Q: The target is a sortase from Rubrobacter marinus.

Target sequence: MAEPKPGEIEEERRFTPEPGAAMTLTLPSLGVYDAPVFDSDSPAALNAGIGHVPETKMPWDEGTQKNVYLAAHRLGYPGTGSRLLFYNLGRLERGDEVIVEGRGETYRYRVAEKLIVDPDESWVMGEVRNRDMMSLQTCTPLTTFAKRLIVRADRI

Starting binder sequence: SDEEELLKLPGLKFMALDIQDMIDKGKPSAPKNFDDFIKVIMYMTKDDPESQKDIKEFKKIIRRQYEKSGGDIKKFVKRLIEIGEKNGVKPPV

A: Every structure and outcome here is a computed prediction, with no experimental check behind it.

Q: What does D47E do to the binder? Its loop residue D47 forms a salt bridge with target R91.

A: The mutation is predicted to be neutral. Glutamate keeps the salt bridge and also rests against the arginine, so either acid seems able to reach it. The parent sequence, meaning the best design so far, stays as it is.

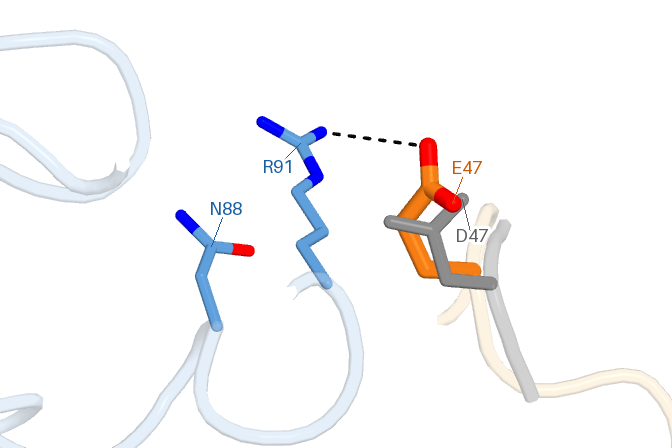
Binder mutation D47E beside target N88 and R91, with the old side chain gray, the new one orange and target residues blue. The close-ups each come from a single predicted structure, whose polar contacts are dashed; the text counts only contacts that most of the models share.

Q: In helix 4, binder D54 lies against target T143 and hydrogen-bonds to it. How does D54V fare?

A: The modelled interface deteriorates, and D54 stays. Valine touches target T143 and T144, but its side chain cannot hydrogen-bond. The added nonpolar contact probably fails to repay the lost polar one.

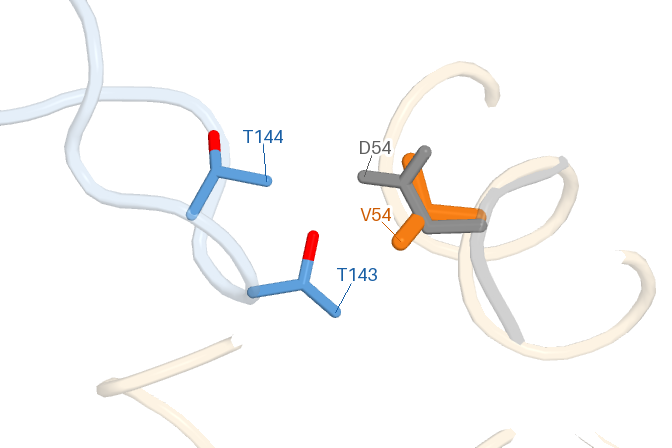
Binder mutation D54V with target T143 and T144.

Q: What about K13R, where the binder's helix 2 lysine donates a hydrogen bond to target Y77?

A: The prediction is essentially unchanged, so lysine remains. Arginine only grazes Y77, and some packing shifts elsewhere. That hydrogen bond appears to contribute little.

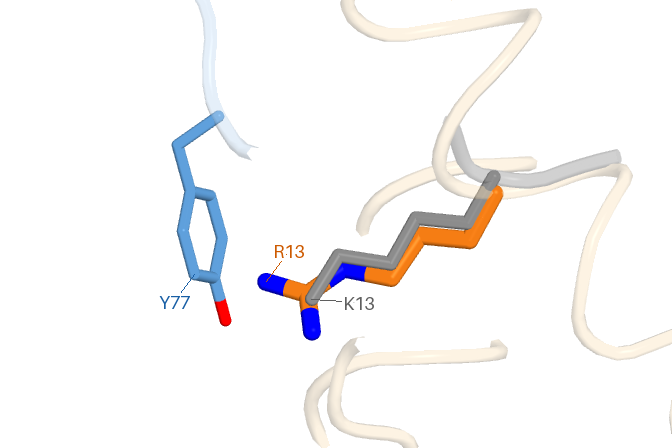
Binder mutation K13R with target Y77.

Q: Further along helix 2, binder D21 sits against target P78. What happens with D21Y?

A: This variant is predicted to bind more tightly and becomes the parent sequence. Tyrosine contacts both P78 and R83 of the target, plausibly because a broad aromatic ring can cover a proline and still reach the flat end of an arginine. The gain comes even though binder K13 loses its bond to target Y77 and binder F14 and M15 give up some packing.

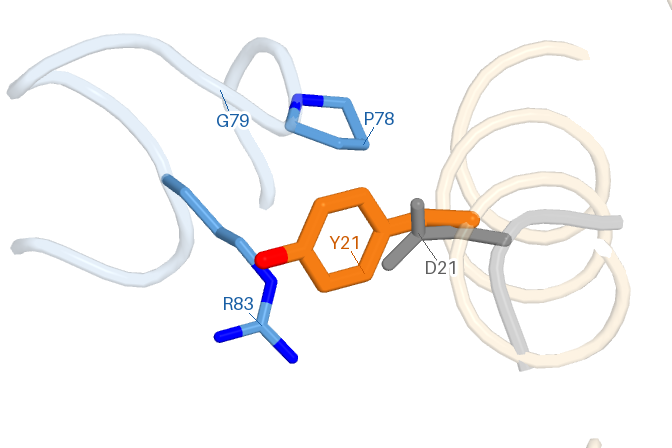
Binder mutation D21Y with target P78, G79 and R83.

Q: Binder loop residue S29 now touches target P4 and hydrogen-bonds to target E8 through both backbone and side chain. What is the effect of S29D?

A: It is predicted to be deleterious and is dropped. Aspartate loses the bonds to E8 and merely brushes target E3, P4 and K5. A negative charge is probably a poor replacement for a hydroxyl beside these glutamates.

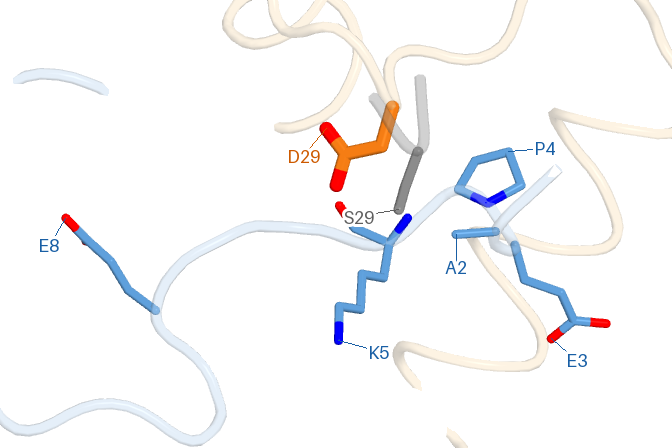
Binder mutation S29D with target A2, E3, P4, K5 and E8.

Q: And I55E? In helix 4, the binder's isoleucine leans on target T143.

A: The modelled interface deteriorates sharply, so I55 is retained. Glutamate finds no lasting contact with the target, and binder Y43 loses touch with target I9. Isoleucine likely offers a nonpolar surface for the threonine's methyl group, in a spot where a charge is costly to bury.

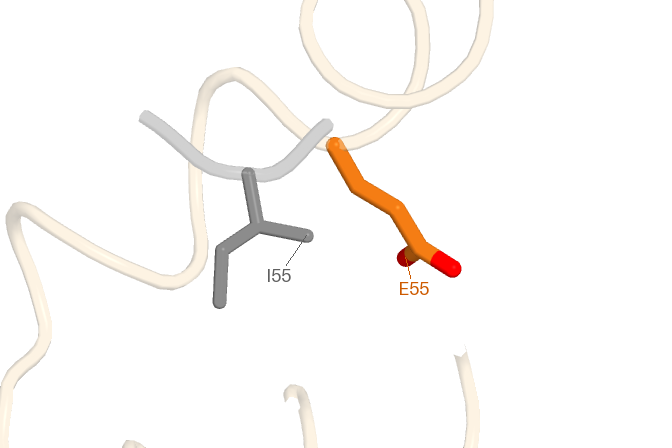
Binder mutation I55E, with the old binder laid onto the new pose and no target residue near enough to draw.

Q: One turn earlier, binder S51 nestles against target T143, hydrogen-bonding to it and to the backbone of target L142 and T143. How does S51M turn out?

A: It is predicted to be strongly deleterious, and serine stays. The variant has no reliably placed complex, so its contacts cannot be read. Presumably methionine both removes the bonding hydroxyl and crowds a space suited to a small residue.

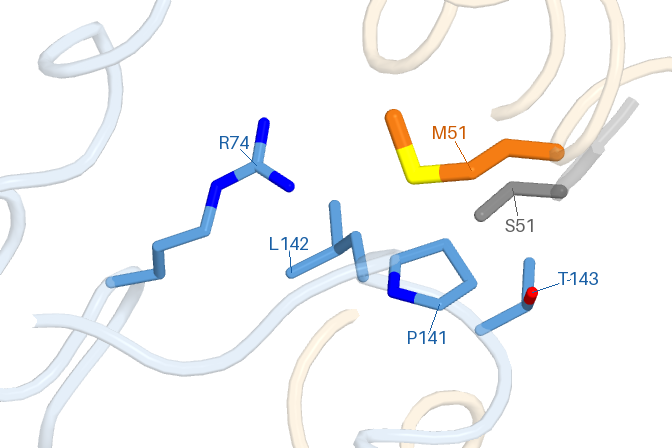
Binder mutation S51M with target R74, P141, L142 and T143.

Q: Binder K46, in a loop, forms a salt bridge with target E10 but also lies near the like charge of target R91. What does K46E give?

A: The variant is predicted to bind much more weakly and is discarded. Glutamate does pair with R91, but the E10 bridge goes, and binder Y43 comes away from target P4 and I9. The lysine may help hold the target's N-terminal segment in place, whereas R91 already has a partner in binder D47.

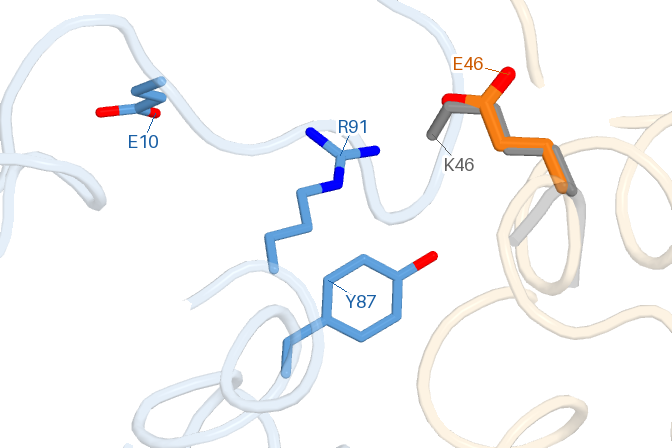
Binder mutation K46E with target E10, Y87 and R91.

Q: Back in helix 2, binder Y21 covers target P78 and R83. What follows from Y21V?

A: The modelled interface deteriorates, and tyrosine keeps its place. Valine reaches only P78, as the original aspartate does, and binder Y43 and K46 lose contacts with the target's N-terminal segment. With both short side chains trailing tyrosine, the reach to R83 seems to matter more than nonpolar character alone.

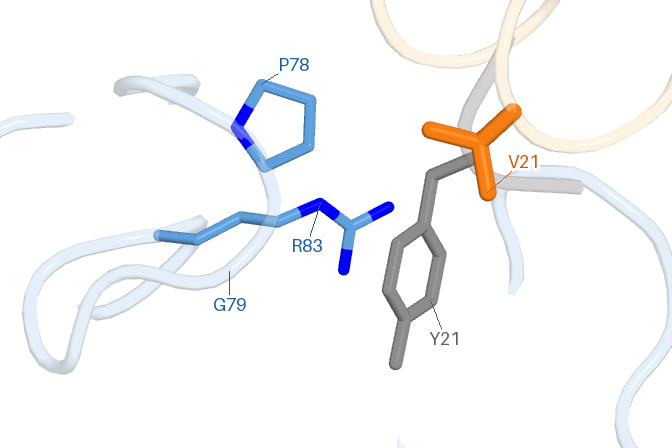
Binder mutation Y21V with target P78, G79 and R83.

Q: Binder T45, in helix 3, rests against target L142. How does T45F compare with the parent sequence?

A: It is predicted to bind more weakly, so threonine remains. Phenylalanine touches target L142 and T143, but contacts shift elsewhere, and binder Y21 loses target R83. The bulky ring may nudge the binder out of its previous fit.

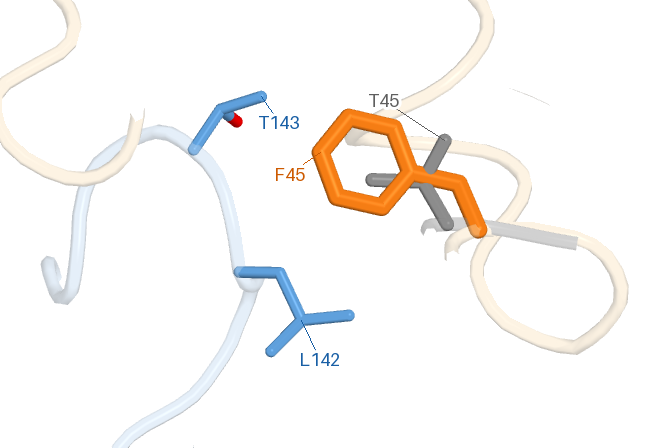
Binder mutation T45F with target L142 and T143.

Q: What about D18E in helix 2, where the binder's aspartate makes a salt bridge with target R83?

A: The modelled interface improves, and E18 joins Y21 in the parent sequence. The salt bridge persists, and binder P10 gains contact with target F145. The contacts do not clearly explain the result, though glutamate's extra length may ease the pairing, and it generally suits a helix better than aspartate.

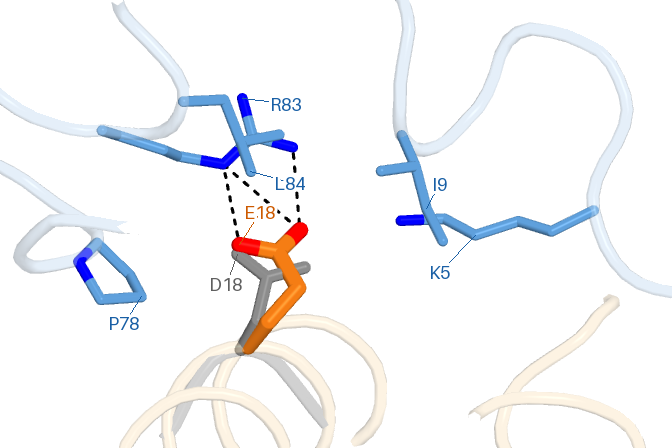
Binder mutation D18E with target K5, I9, P78, R83 and L84.

Q: In the binder's C-terminal tail, P91 lies against target H73 and Y77. What does P91N do?

A: It is predicted to be beneficial and is carried forward. Asparagine keeps both contacts and hydrogen-bonds to H73 through backbone and side chain, while binder P92 gains a backbone bond to the same histidine. Proline lacks both a backbone NH and a polar side chain, so the new bonding probably explains the gain. It apparently outweighs the tail's lost contacts with target R148 and a lost salt bridge between binder K27 and target E11.

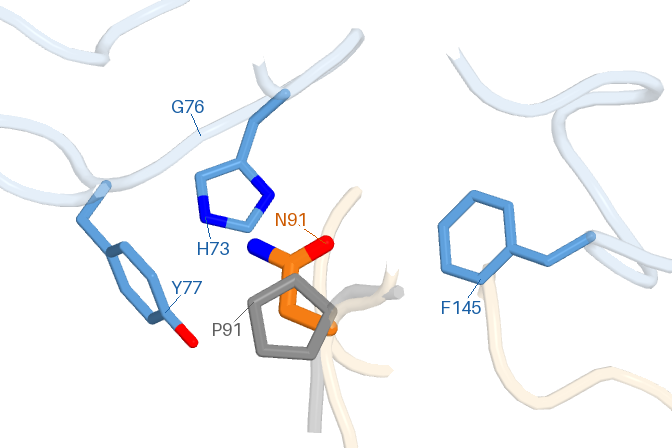
Binder mutation P91N with target H73, G76, Y77 and F145.

Q: Binder K39, in helix 3, only skims target M1. How does K39L fare?

A: The outcome is predicted to be neutral, and K39 stays. Leucine makes no persistent contact with the target, which suggests that this position is peripheral.

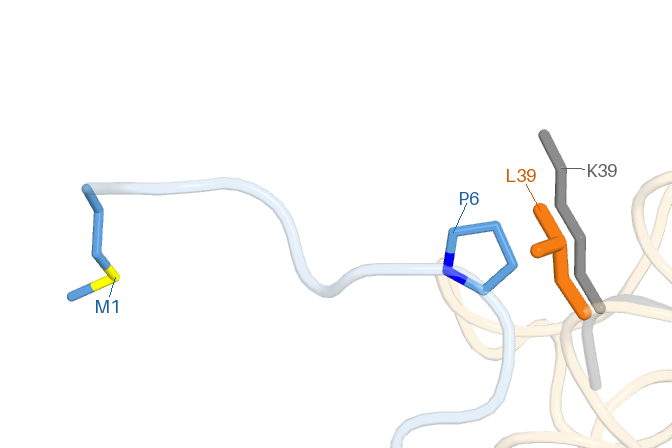
Binder mutation K39L with target M1 and P6.

Q: In the same helix, binder Y43 touches target I9 and hydrogen-bonds to target E10. What happens with Y43F?

A: Predicted binding is about the same, leaving the parent sequence unchanged. Phenylalanine cannot make the hydrogen bond, but it lies against target P4, P6 and I9. Either the bond is worth little or the wider packing makes up for it.

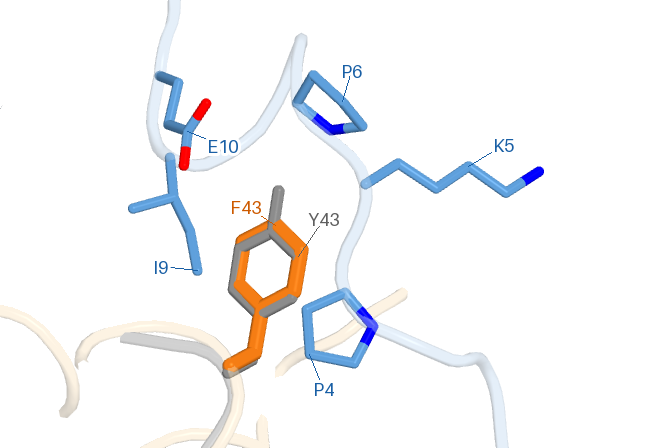
Binder mutation Y43F with target P4, K5, P6, I9 and E10.

Q: And K27V, at a binder loop position that now makes only glancing contact with target E8?

A: The modelled interface holds level, so the mutation is not adopted. Valine settles against E8, but a small nonpolar contact with a charged residue probably offers little.

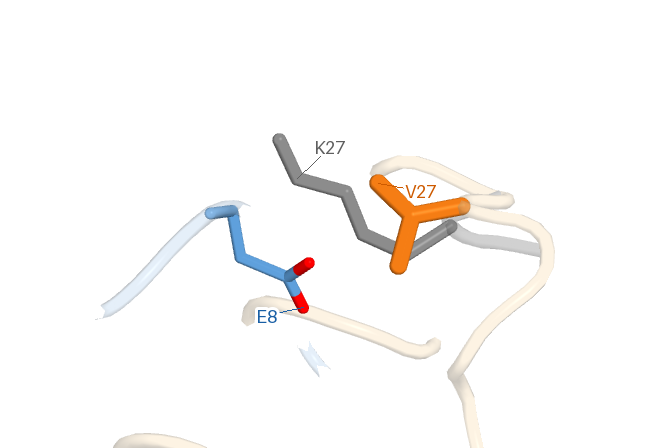
Binder mutation K27V with target E8.

Q: What does Y43L do, replacing the binder tyrosine that meets target I9 and bonds to target E10?

A: It is predicted to be neutral, and tyrosine is kept. Leucine contacts target P4 and I9. Taken with the phenylalanine variant, this suggests that a sizeable hydrophobic side chain is enough, with neither ring nor hydroxyl required.

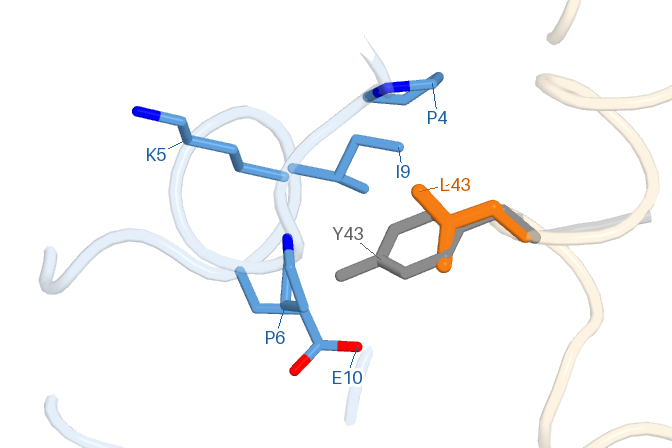
Binder mutation Y43L with target P4, K5, P6, I9 and E10.

Q: In helix 1, binder K8 has only a faint contact with target T144. What is the result of K8Q?

A: There is no clear predicted change, and lysine remains. Glutamine is just as loosely associated with T144, so the charge here seems unimportant.

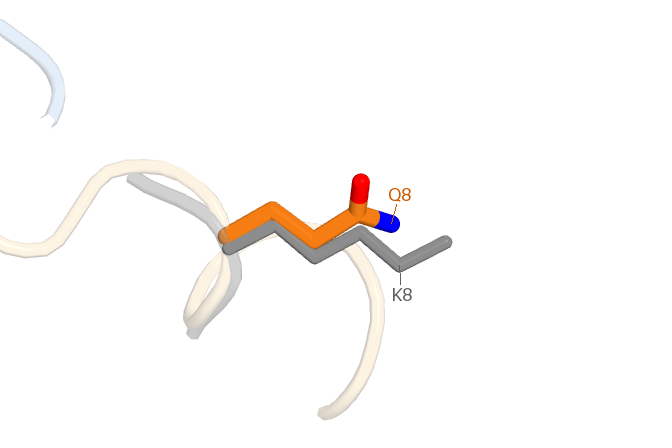
Binder mutation K8Q, with no target residue near enough to draw.

Q: Binder M22, in helix 2, lightly brushes target I9. How does M22I turn out?

A: It is predicted to be neutral and is not kept. Isoleucine only grazes target P6 and E8, so neither side chain appears to engage the target enough to matter.

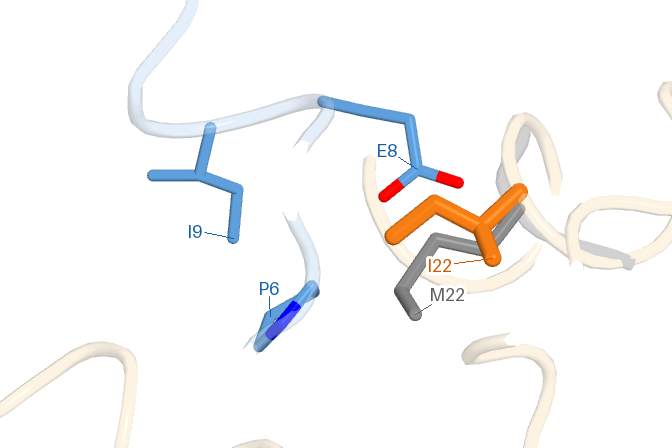
Binder mutation M22I with target P6, E8 and I9.

Q: Which design is best overall?

A: It is the starting binder with D18E+D21Y+P91N. Its interface is modelled with confidence and is predicted to be far better than the starting one.

Final binder sequence: SDEEELLKLPGLKFMALEIQYMIDKGKPSAPKNFDDFIKVIMYMTKDDPESQKDIKEFKKIIRRQYEKSGGDIKKFVKRLIEIGEKNGVKNPV

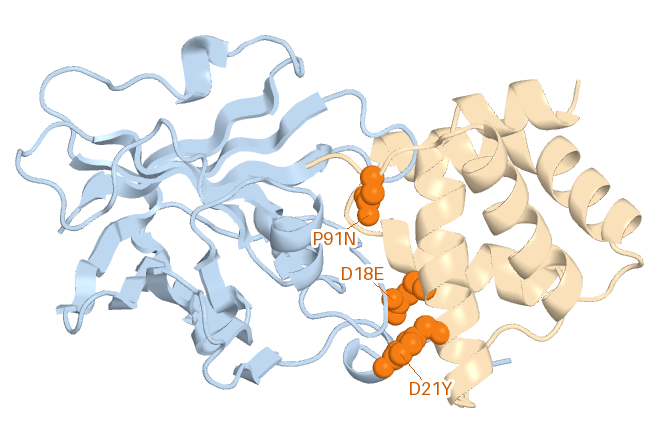
The final complex, with the target pale blue, the binder pale orange and the side chains that differ from the start as orange spheres.

Q: What does this target want from a binder?

A: The predictions favor a close fit around target L142 and T143, with a small hydrogen-bonding serine at binder position 51, a polar acceptor at 54, a nonpolar side chain at 55 and a compact one at 45. At target P78 and R83, they favor a large aromatic at binder position 21 and glutamate over aspartate at 18. In the tail, they favor asparagine at binder position 91, bonding to target H73.

Along the target's N-terminal segment, the models prefer serine at binder position 29 for E8, lysine at 46 for E10, and tyrosine, phenylalanine or leucine at 43 for I9. Either acid at binder position 47 serves target R91. Binder G11, F14, L17, D48, P92 and V93 also carry the modelled interface, though no variant probes them, while the substitutions at 8, 13, 22, 27 and 39 make little difference.

The changes predicted to cost most are a bulky residue at binder position 51 and a negative charge at 46 or 55. The predictions also advise against an acid at 29, a large ring at 45, a short side chain at 21 and valine at 54, even where such a change creates a new contact.